# Side-chain swaps in a nanobody against a protein adenylyltransferase

Target, a protein adenylyltransferase: MKTLHEILKILEIHKQELKERFGVLKIGVFGSIARGEETGKSDIDIYVEIDLEKMSFSKYLELIDYLENLLGRKVDLLTRDSVETIRIPYIKEEIKGSIVYV

Starting nanobody (VHH): EVQLVESGGRLVRTGGSLRLSCAASGFTGSIFYLGWFRQAPGKEREVVAAINTLSGSTWHADSVKGRFTISRDNAKNTVYLQMNSLKPEDTAVYYCAALADDVGTGKLTIYWGQGTQVTVSS

This is the structural model for those sequences.
Amino acid sequence: MKTLHEILKILEIHKQELKERFGVLKIGVFGSIARGEETGKSDIDIYVEIDLEKMSFSKYLELIDYLENLLGRKVDLLTRDSVETIRIPYIKEEIKGSIVYV
Amino acid sequence: EVQLVESGGRLVRTGGSLRLSCAASGFTGSIFYLGWFRQAPGKEREVVAAINTLSGSTWHADSVKGRFTISRDNAKNTVYLQMNSLKPEDTAVYYCAALADDVGTGKLTIYWGQGTQVTVSS
Repeated sequence: MKTLHEILKILEIHKQELKERFGVLKIGVFGSIARGEETGKSDIDIYVEIDLEKMSFSKYLELIDYLENLLGRKVDLLTRDSVETIRIPYIKEEIKGSIVYV
Repeated sequence: EVQLVESGGRLVRTGGSLRLSCAASGFTGSIFYLGWFRQAPGKEREVVAAINTLSGSTWHADSVKGRFTISRDNAKNTVYLQMNSLKPEDTAVYYCAALADDVGTGKLTIYWGQGTQVTVSS
């Protein structure tokens, strides 16, 4: 099981490739792993800021596969635009306050 | 609730034509791509065609270029797949798909329709 620190370190090492290959401009971790509540089976919640005009079905699938191979676990992506569409304000603010950026 | 509703799949003869449609509704986030995948028996789902909802740019898999055309009615959030010169290898379940924000979780994900069967007979 990877810790928050280990996950952030892996993402930092690969940050340039994430930018060049997938258009990832910012990346962070949130959710149970960022709160120290990880049990080892949860998906890793990844926050990204990406150029969605350049995203495609294929690029999305490639990005997910890339991150899951690096981290060894299932990954859920949350985008900046997605955070702003969350309708329950305390959930939106909890997520925004919990992101640990690389 | 998010819905993708396909229609138009049926049995057609080799060389025939068919038009699939998909109505997208219930999305409160942004839809970035609409498209069509297909899955033949024993094979993985593969992307057939896609359209960028902002730019209108289209993409088609090499196996269908010149035969299939994706298009969209912006006013209705409806996507179409015009399928011409059909071949037996086009036989598959065709799925409408949307790459979009998940309203409930805010996750970027692919949403799937239930699928519509296209069968091309010799």

The site combines a largely hydrophobic target helix, bearing F57, Y60 and L61, with a strand running from D76 to T79, the helical residues D81, S82 and T85, and adjoining loops. The starting binder surrounds target F57 with CDR and framework residues, while its CDR3 pairs with the strand backbone at target L77.

All structures and binding outcomes described here come from computation, not measurement. Residues are numbered sequentially along each chain, without an antibody numbering scheme, and every swap is made in the binder.

## D101->A

Binder D101, in CDR3, lies against target S82 and hydrogen bonds to it. With D101->A, predicted binding improves greatly over the starting design, and the swap is kept. Alanine gives up the hydrogen bond but touches target S82 and T85. Binder V103 gains a backbone hydrogen bond with target R87, and binder F32 and L108 reach target D81 and S82, respectively. Removing a charge that is costly to bury probably lets the loop settle closer.

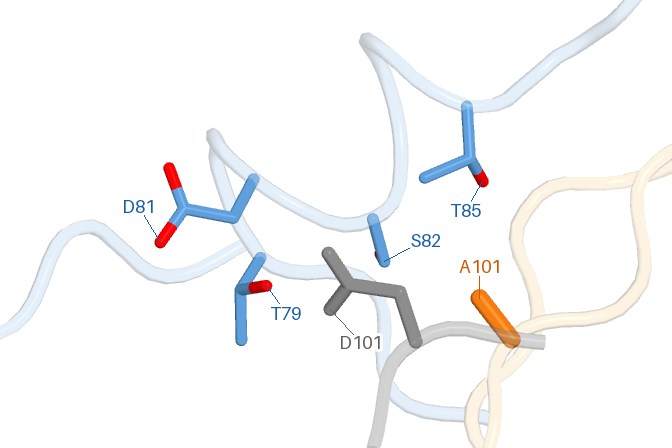
D101->A beside target T79, D81, S82 and T85, with the old side chain gray, the new one orange and target residues blue. The close-ups each come from a single predicted structure, whose polar contacts are dashed; a bond that most other predictions lack is treated as absent in the text.

## I110->L

Binder I110, late in CDR3, rests on target F57, Y60 and L61. Following I110->L, modelled binding is essentially unaltered, and isoleucine stays. Leucine keeps target F57 and L61 but loses Y60, while binder F32 picks up target T85. The exact branching of this side chain seems to matter little.

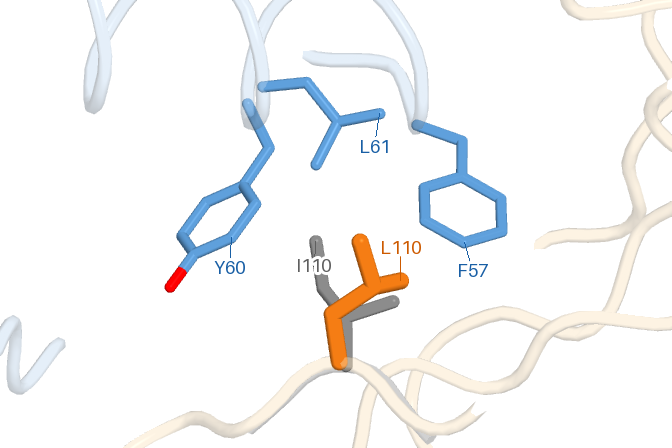
I110->L with target F57, Y60 and L61.

## F32->Q/L99->F

Binder F32 in CDR1 contacts target D81 and S82, and binder L99 in CDR3 contacts target F57 and Y60. When both are swapped, predicted affinity falls steeply, and the pair is dropped. Glutamine trades the old contacts for a hydrogen bond to target Y60, while the new phenylalanine extends to target I64. Lost packing at position 32 or crowding at 99 could be responsible.

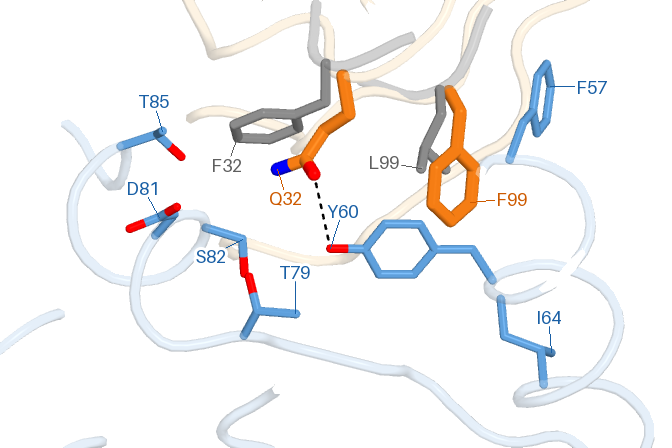
F32->Q/L99->F among target F57, Y60, I64, T79, D81, S82 and T85.

## A50->L/A101->T

Binder A50 in CDR2 touches target F57, and binder A101 touches target S82 and T85. A50->L/A101->T is expected to lower affinity sharply and is not retained. The model finds no reliable placement for this binder, so its contacts are unknown. Both swaps enlarge an alanine, which suggests that at least one site lacks spare room.

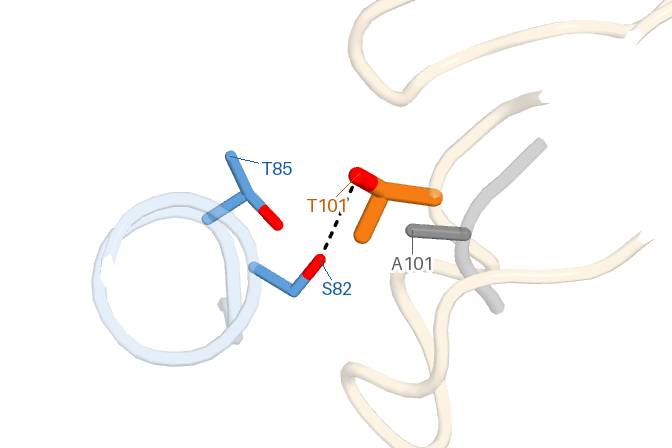
A101->T with target S82 and T85.

## L99->M/G106->L

Within CDR3, L99 lies on target F57 and Y60, and the backbone of G106 hydrogen bonds to target S82. Relative to the best design so far, computed binding with the two swaps deteriorates severely, and both are discarded. No dependable bound structure emerges. Leucine may not fit where glycine brings the loop close to the target, although the methionine could also contribute.

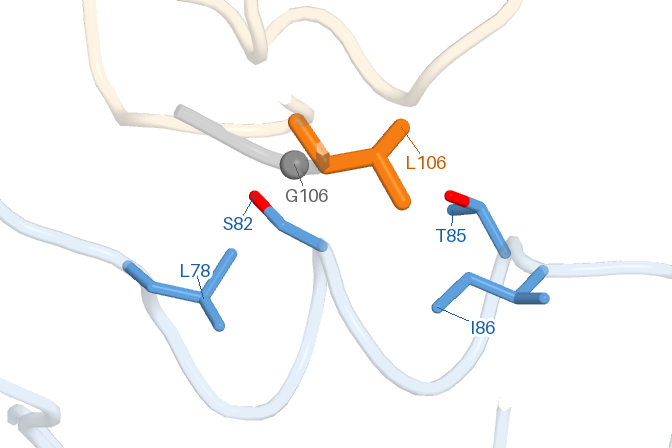
G106->L with target L78, S82, T85 and I86.

## V103->I/L108->Y

The CDR3 residues V103 and L108 pair through their backbones with target R87 and L77, respectively, and the leucine also contacts target Y60, T79 and S82. After both swaps, predicted binding is much reduced, and neither is kept. The pairings survive, and position 108 loses a backbone hydrogen bond to target Y60 while gaining a hydrogen bond to target T79. Binder K107 adds a salt bridge to target D45 and contact with target L78. These contacts do not readily explain the loss, though the bulky tyrosine may strain the fit.

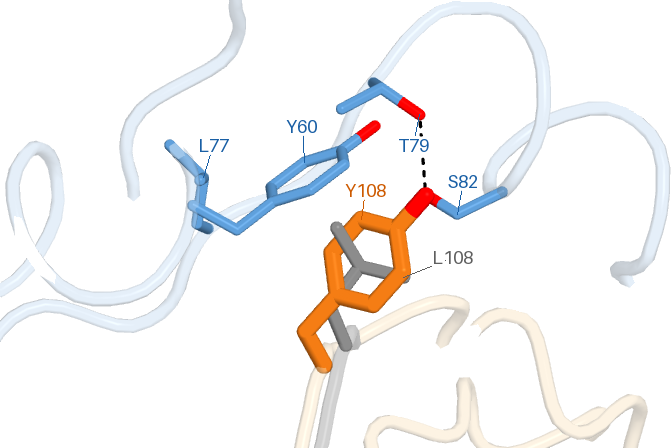
L108->Y with target Y60, L77, T79 and S82.

## V103->T

Binder V103 holds target R87 through a hydrogen bond between backbones. With threonine in its place, modelled affinity holds about steady, and valine remains. Threonine preserves the bond and adds some packing against the same arginine. A main-chain interaction plausibly accepts either of these similarly shaped residues.

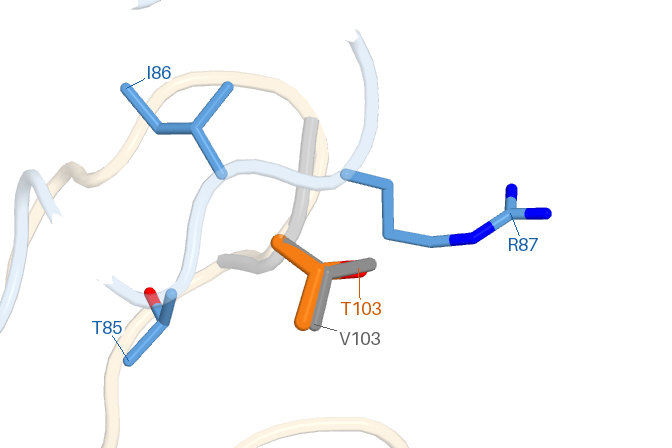
V103->T with target T85, I86 and R87.

## A98->V/G104->D

In CDR3, A98 only grazes target F57, and G104 has faint contact with target I86 and I91. A98->V/G104->D is expected to raise affinity, and both swaps are carried forward. Valine remains marginal to the interface, whereas aspartate forms a salt bridge with target R87. Binder S30 also comes to touch target T85. The charge pair is a plausible source of the gain, but this step does not separate the two swaps.

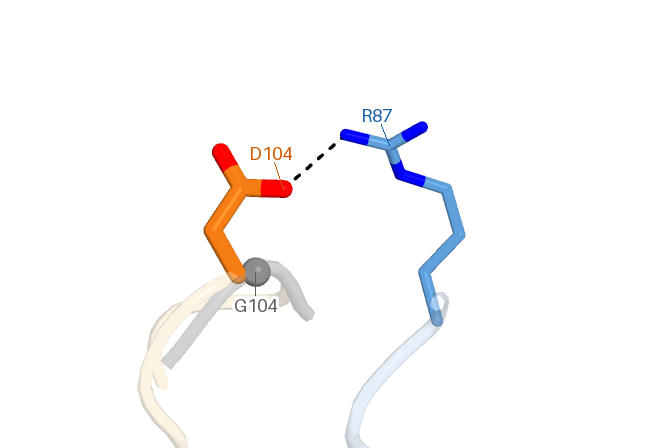
G104->D with target R87.

## L108->V

Binder L108 now contacts target Y60, T79 and S82 and pairs with the backbone of target L77. With L108->V, predicted binding stays level with the best design so far, which keeps its leucine. The shorter valine lets go of target T79 and S82 but retains target Y60 and the backbone pairing, so these may be the interactions that matter more.

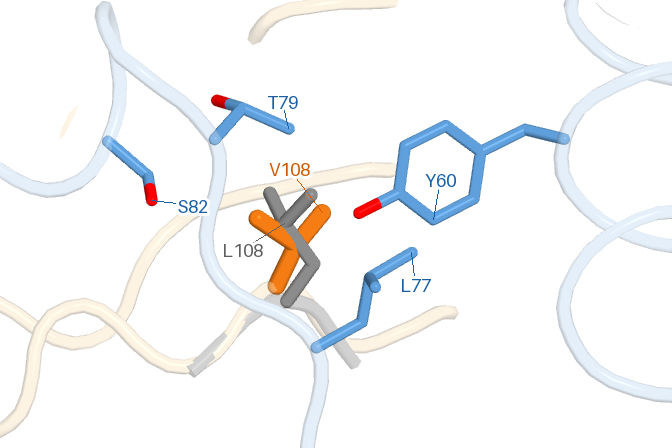
L108->V with target Y60, L77, T79 and S82.

## V98->W

Binder V98 lies at the fringe of target F57. Following V98->W, computed binding is little changed, and valine is retained. Even tryptophan hardly reaches that ring, and framework V47 loses contact with target S58. Tolerance of so much bulk suggests that side chain 98 points away from the interface.

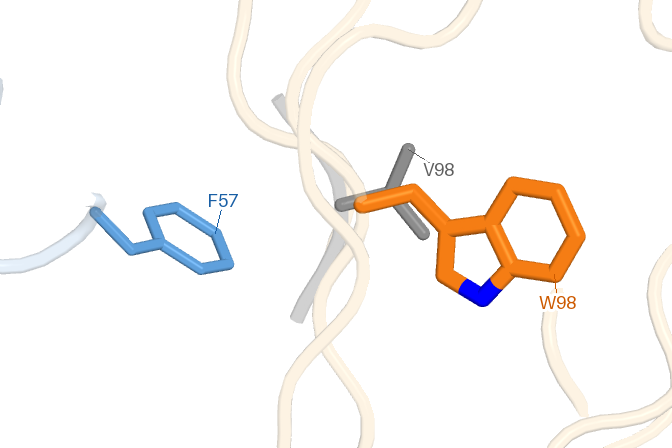
V98->W with target F57.

## G106->T

Binder G106 hydrogen bonds to target S82 through its backbone. When it alone becomes threonine, predicted affinity drops steeply, and the swap is rejected. The complex can no longer be modelled with confidence, as happened in the step that put leucine here. The loop probably needs either the small size of glycine or its unusual backbone freedom.

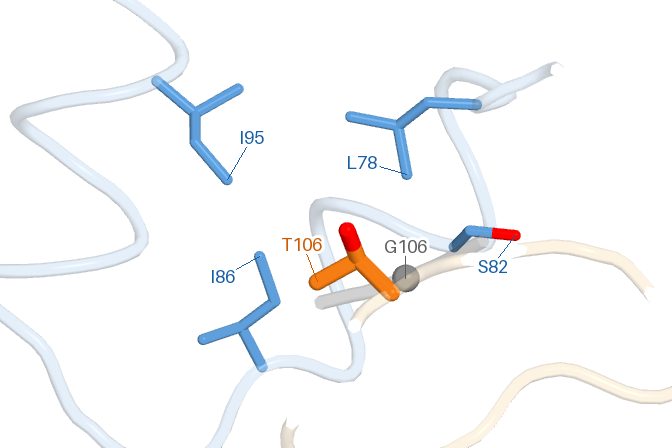
G106->T with target L78, S82, I86 and I95.

## Y33->G/T105->S

Binder Y33 in CDR1 covers target S56, F57 and Y60, while binder T105 in CDR3 merely brushes target L78, I86 and I95. The paired swap is expected to lower affinity and is set aside. Glycine keeps only a trace of contact with target F57, and serine is as peripheral as threonine was. Elsewhere, binder N52 gains a hydrogen bond to the backbone of target M55, amid shifts that cost binder S30 and L108 their contacts with target T85 and S82, respectively. Loss of the aromatic ring is the likelier cause, though it is not tested alone.

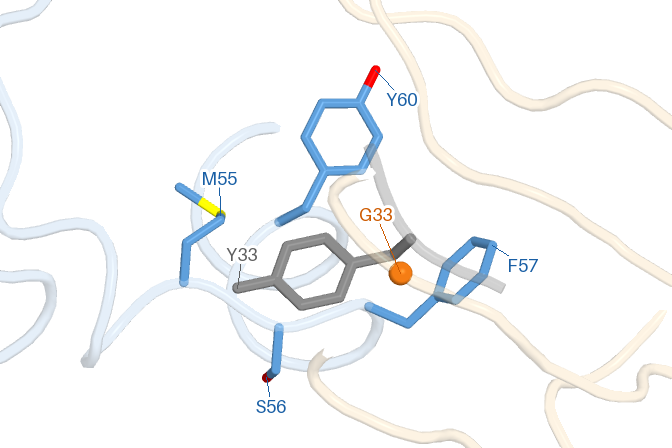
Y33->G with target M55, S56, F57 and Y60.

## V98->A/L99->Y

Binder V98 scarcely meets target F57, whereas its neighbor L99 sits against target F57 and Y60. With V98->A/L99->Y, modelled binding deteriorates greatly, and the best design so far stands. Both positions keep their partners, and binder V47 loses target S58, which hardly explains so large a change. Both steps with an aromatic residue at 99 fare badly, hinting at limited space, but each includes a second swap.

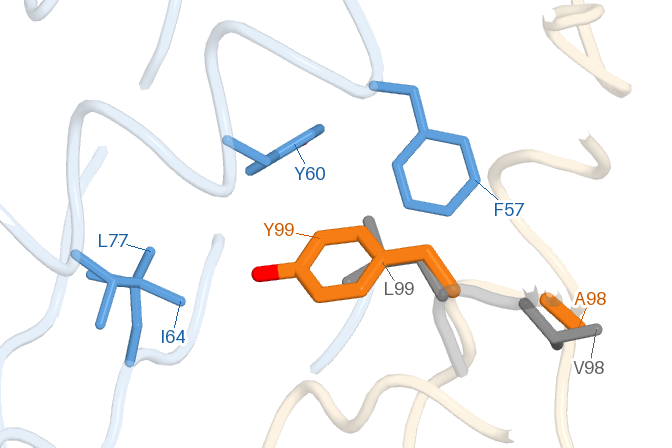
V98->A/L99->Y with target F57, Y60, I64 and L77.

## A97->N/A101->H

The CDR3 alanines A97 and A101 touch target F57 and S82, respectively. After their replacement, predicted binding is heavily reduced, and both alanines stay. No trustworthy arrangement of the complex is obtained. Larger polar side chains may be hard to accommodate at either close contact.

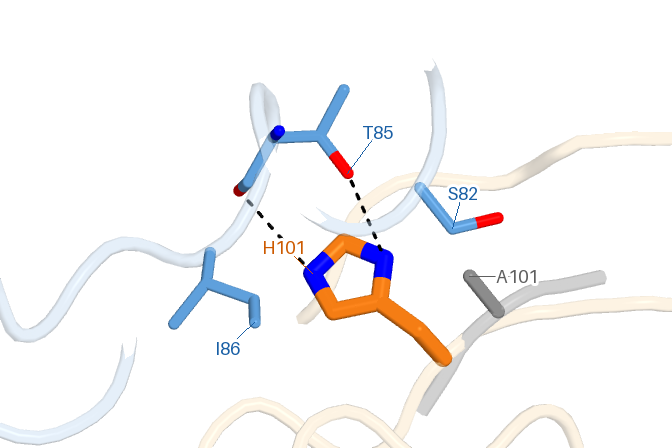
A101->H with target S82, T85 and I86.

## I110->T

In the best design so far, I110 contacts target F57 and L61. Through I110->T, predicted affinity rises, and the swap is adopted. Threonine touches the same residues, so the contacts do not explain the gain. Since leucine made little difference earlier, a smaller, more polar side chain may suit a position that is perhaps partly exposed to water.

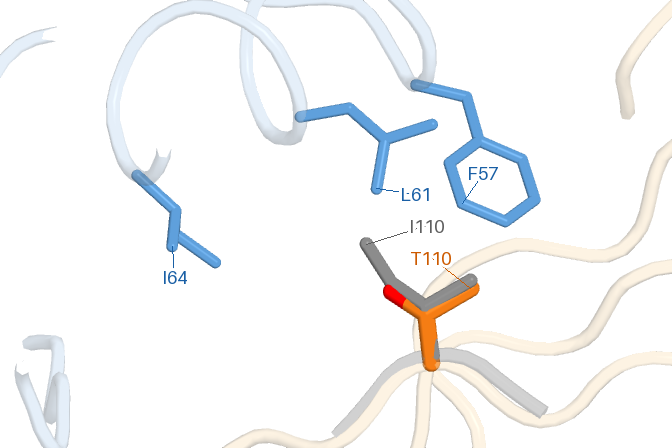
I110->T with target F57, L61 and I64.

## S30->G/A50->K

Binder S30 in CDR1 rests on target T85, and binder A50 on target F57. S30->G/A50->K is expected to weaken binding greatly and is not carried forward. Both new residues make only glancing contact, and binder V103 stops packing against target R87. A long, charged lysine probably fits poorly beside the target's phenylalanine ring. This agrees with the earlier step that put leucine at 50, although neither isolates the position.

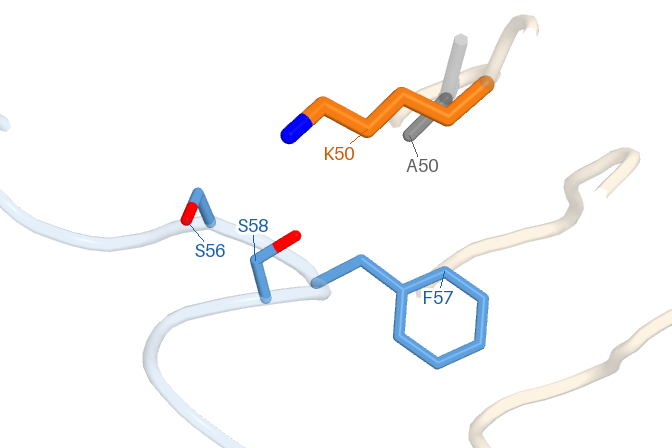
A50->K with target S56, F57 and S58.

## L34->Y

Binder L34, in CDR1, has minimal contact with target F57. With L34->Y, computed binding remains about that of the best design so far, and leucine stays. Tyrosine engages the target no further, probably because this side chain faces into the nanobody.

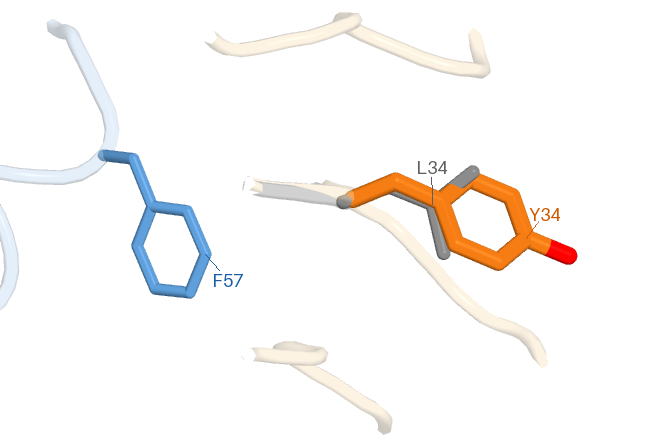
L34->Y with target F57.

## A97->V

Binder A97 sets its methyl group against target F57. Following A97->V, predicted binding is sharply reduced, and alanine is retained. Valine still touches the ring, and binder Y33 gains target Y60, but binder V47, L108 and T110 lose target S58, T79 and F57, respectively. Even a little extra bulk here appears to disturb the surrounding fit.

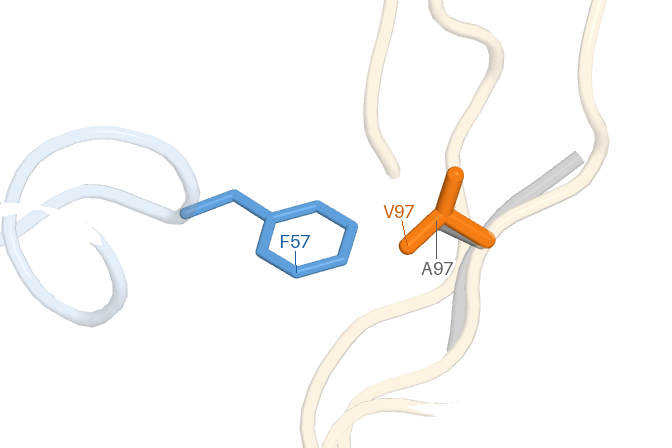
A97->V with target F57.

## A98->V/D101->A/G104->D/I110->T

The best design overall carries these four swaps. It is predicted to bind far better than the starting design, and its interface is modelled with confidence.

Final sequence: EVQLVESGGRLVRTGGSLRLSCAASGFTGSIFYLGWFRQAPGKEREVVAAINTLSGSTWHADSVKGRFTISRDNAKNTVYLQMNSLKPEDTAVYYCAVLAADVDTGKLTTYWGQGTQVTVSS

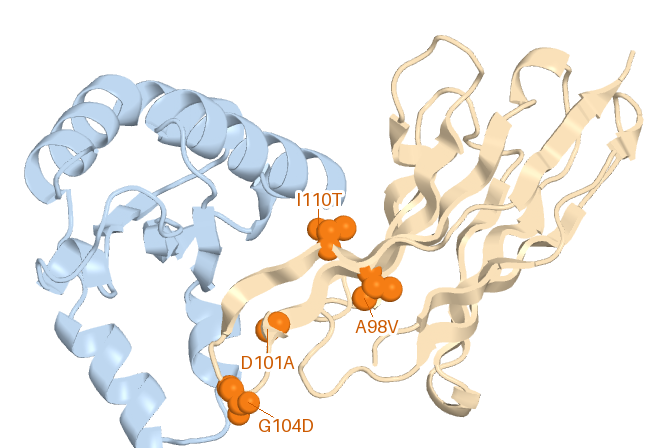
The whole final complex, with the target pale blue, the binder pale orange and the side chains that differ from the start as orange spheres.

The predictions favor a binder that fits closely around target F57. On the binder, that means alanine at 97, probably alanine at 50, an aromatic residue at 33 and leucine at 99, with the last three preferences resting on paired swaps. Framework F37, V47 and W112 add contacts along the same target helix, and threonine is preferred to isoleucine at binder position 110.

Along CDR3, the predictions favor a small, uncharged residue at 101 and glycine at 106, both against target S82. Binder positions 103 and 108 pair with the backbones of target R87 and L77, the first accepting valine or threonine and the second leucine or valine. The favored design also matches charges, placing binder D104 against target R87 and binder K107 against target D76.

Binder positions 34 and 98 accept large rings without predicted benefit. The changes to avoid, on these predictions, are added bulk at 97, a side chain at 106 and aspartate at 101. Less certainly, they include larger residues at 50 or 101, aromatic rings at 99 or 108, and removal of the rings at 32 or 33.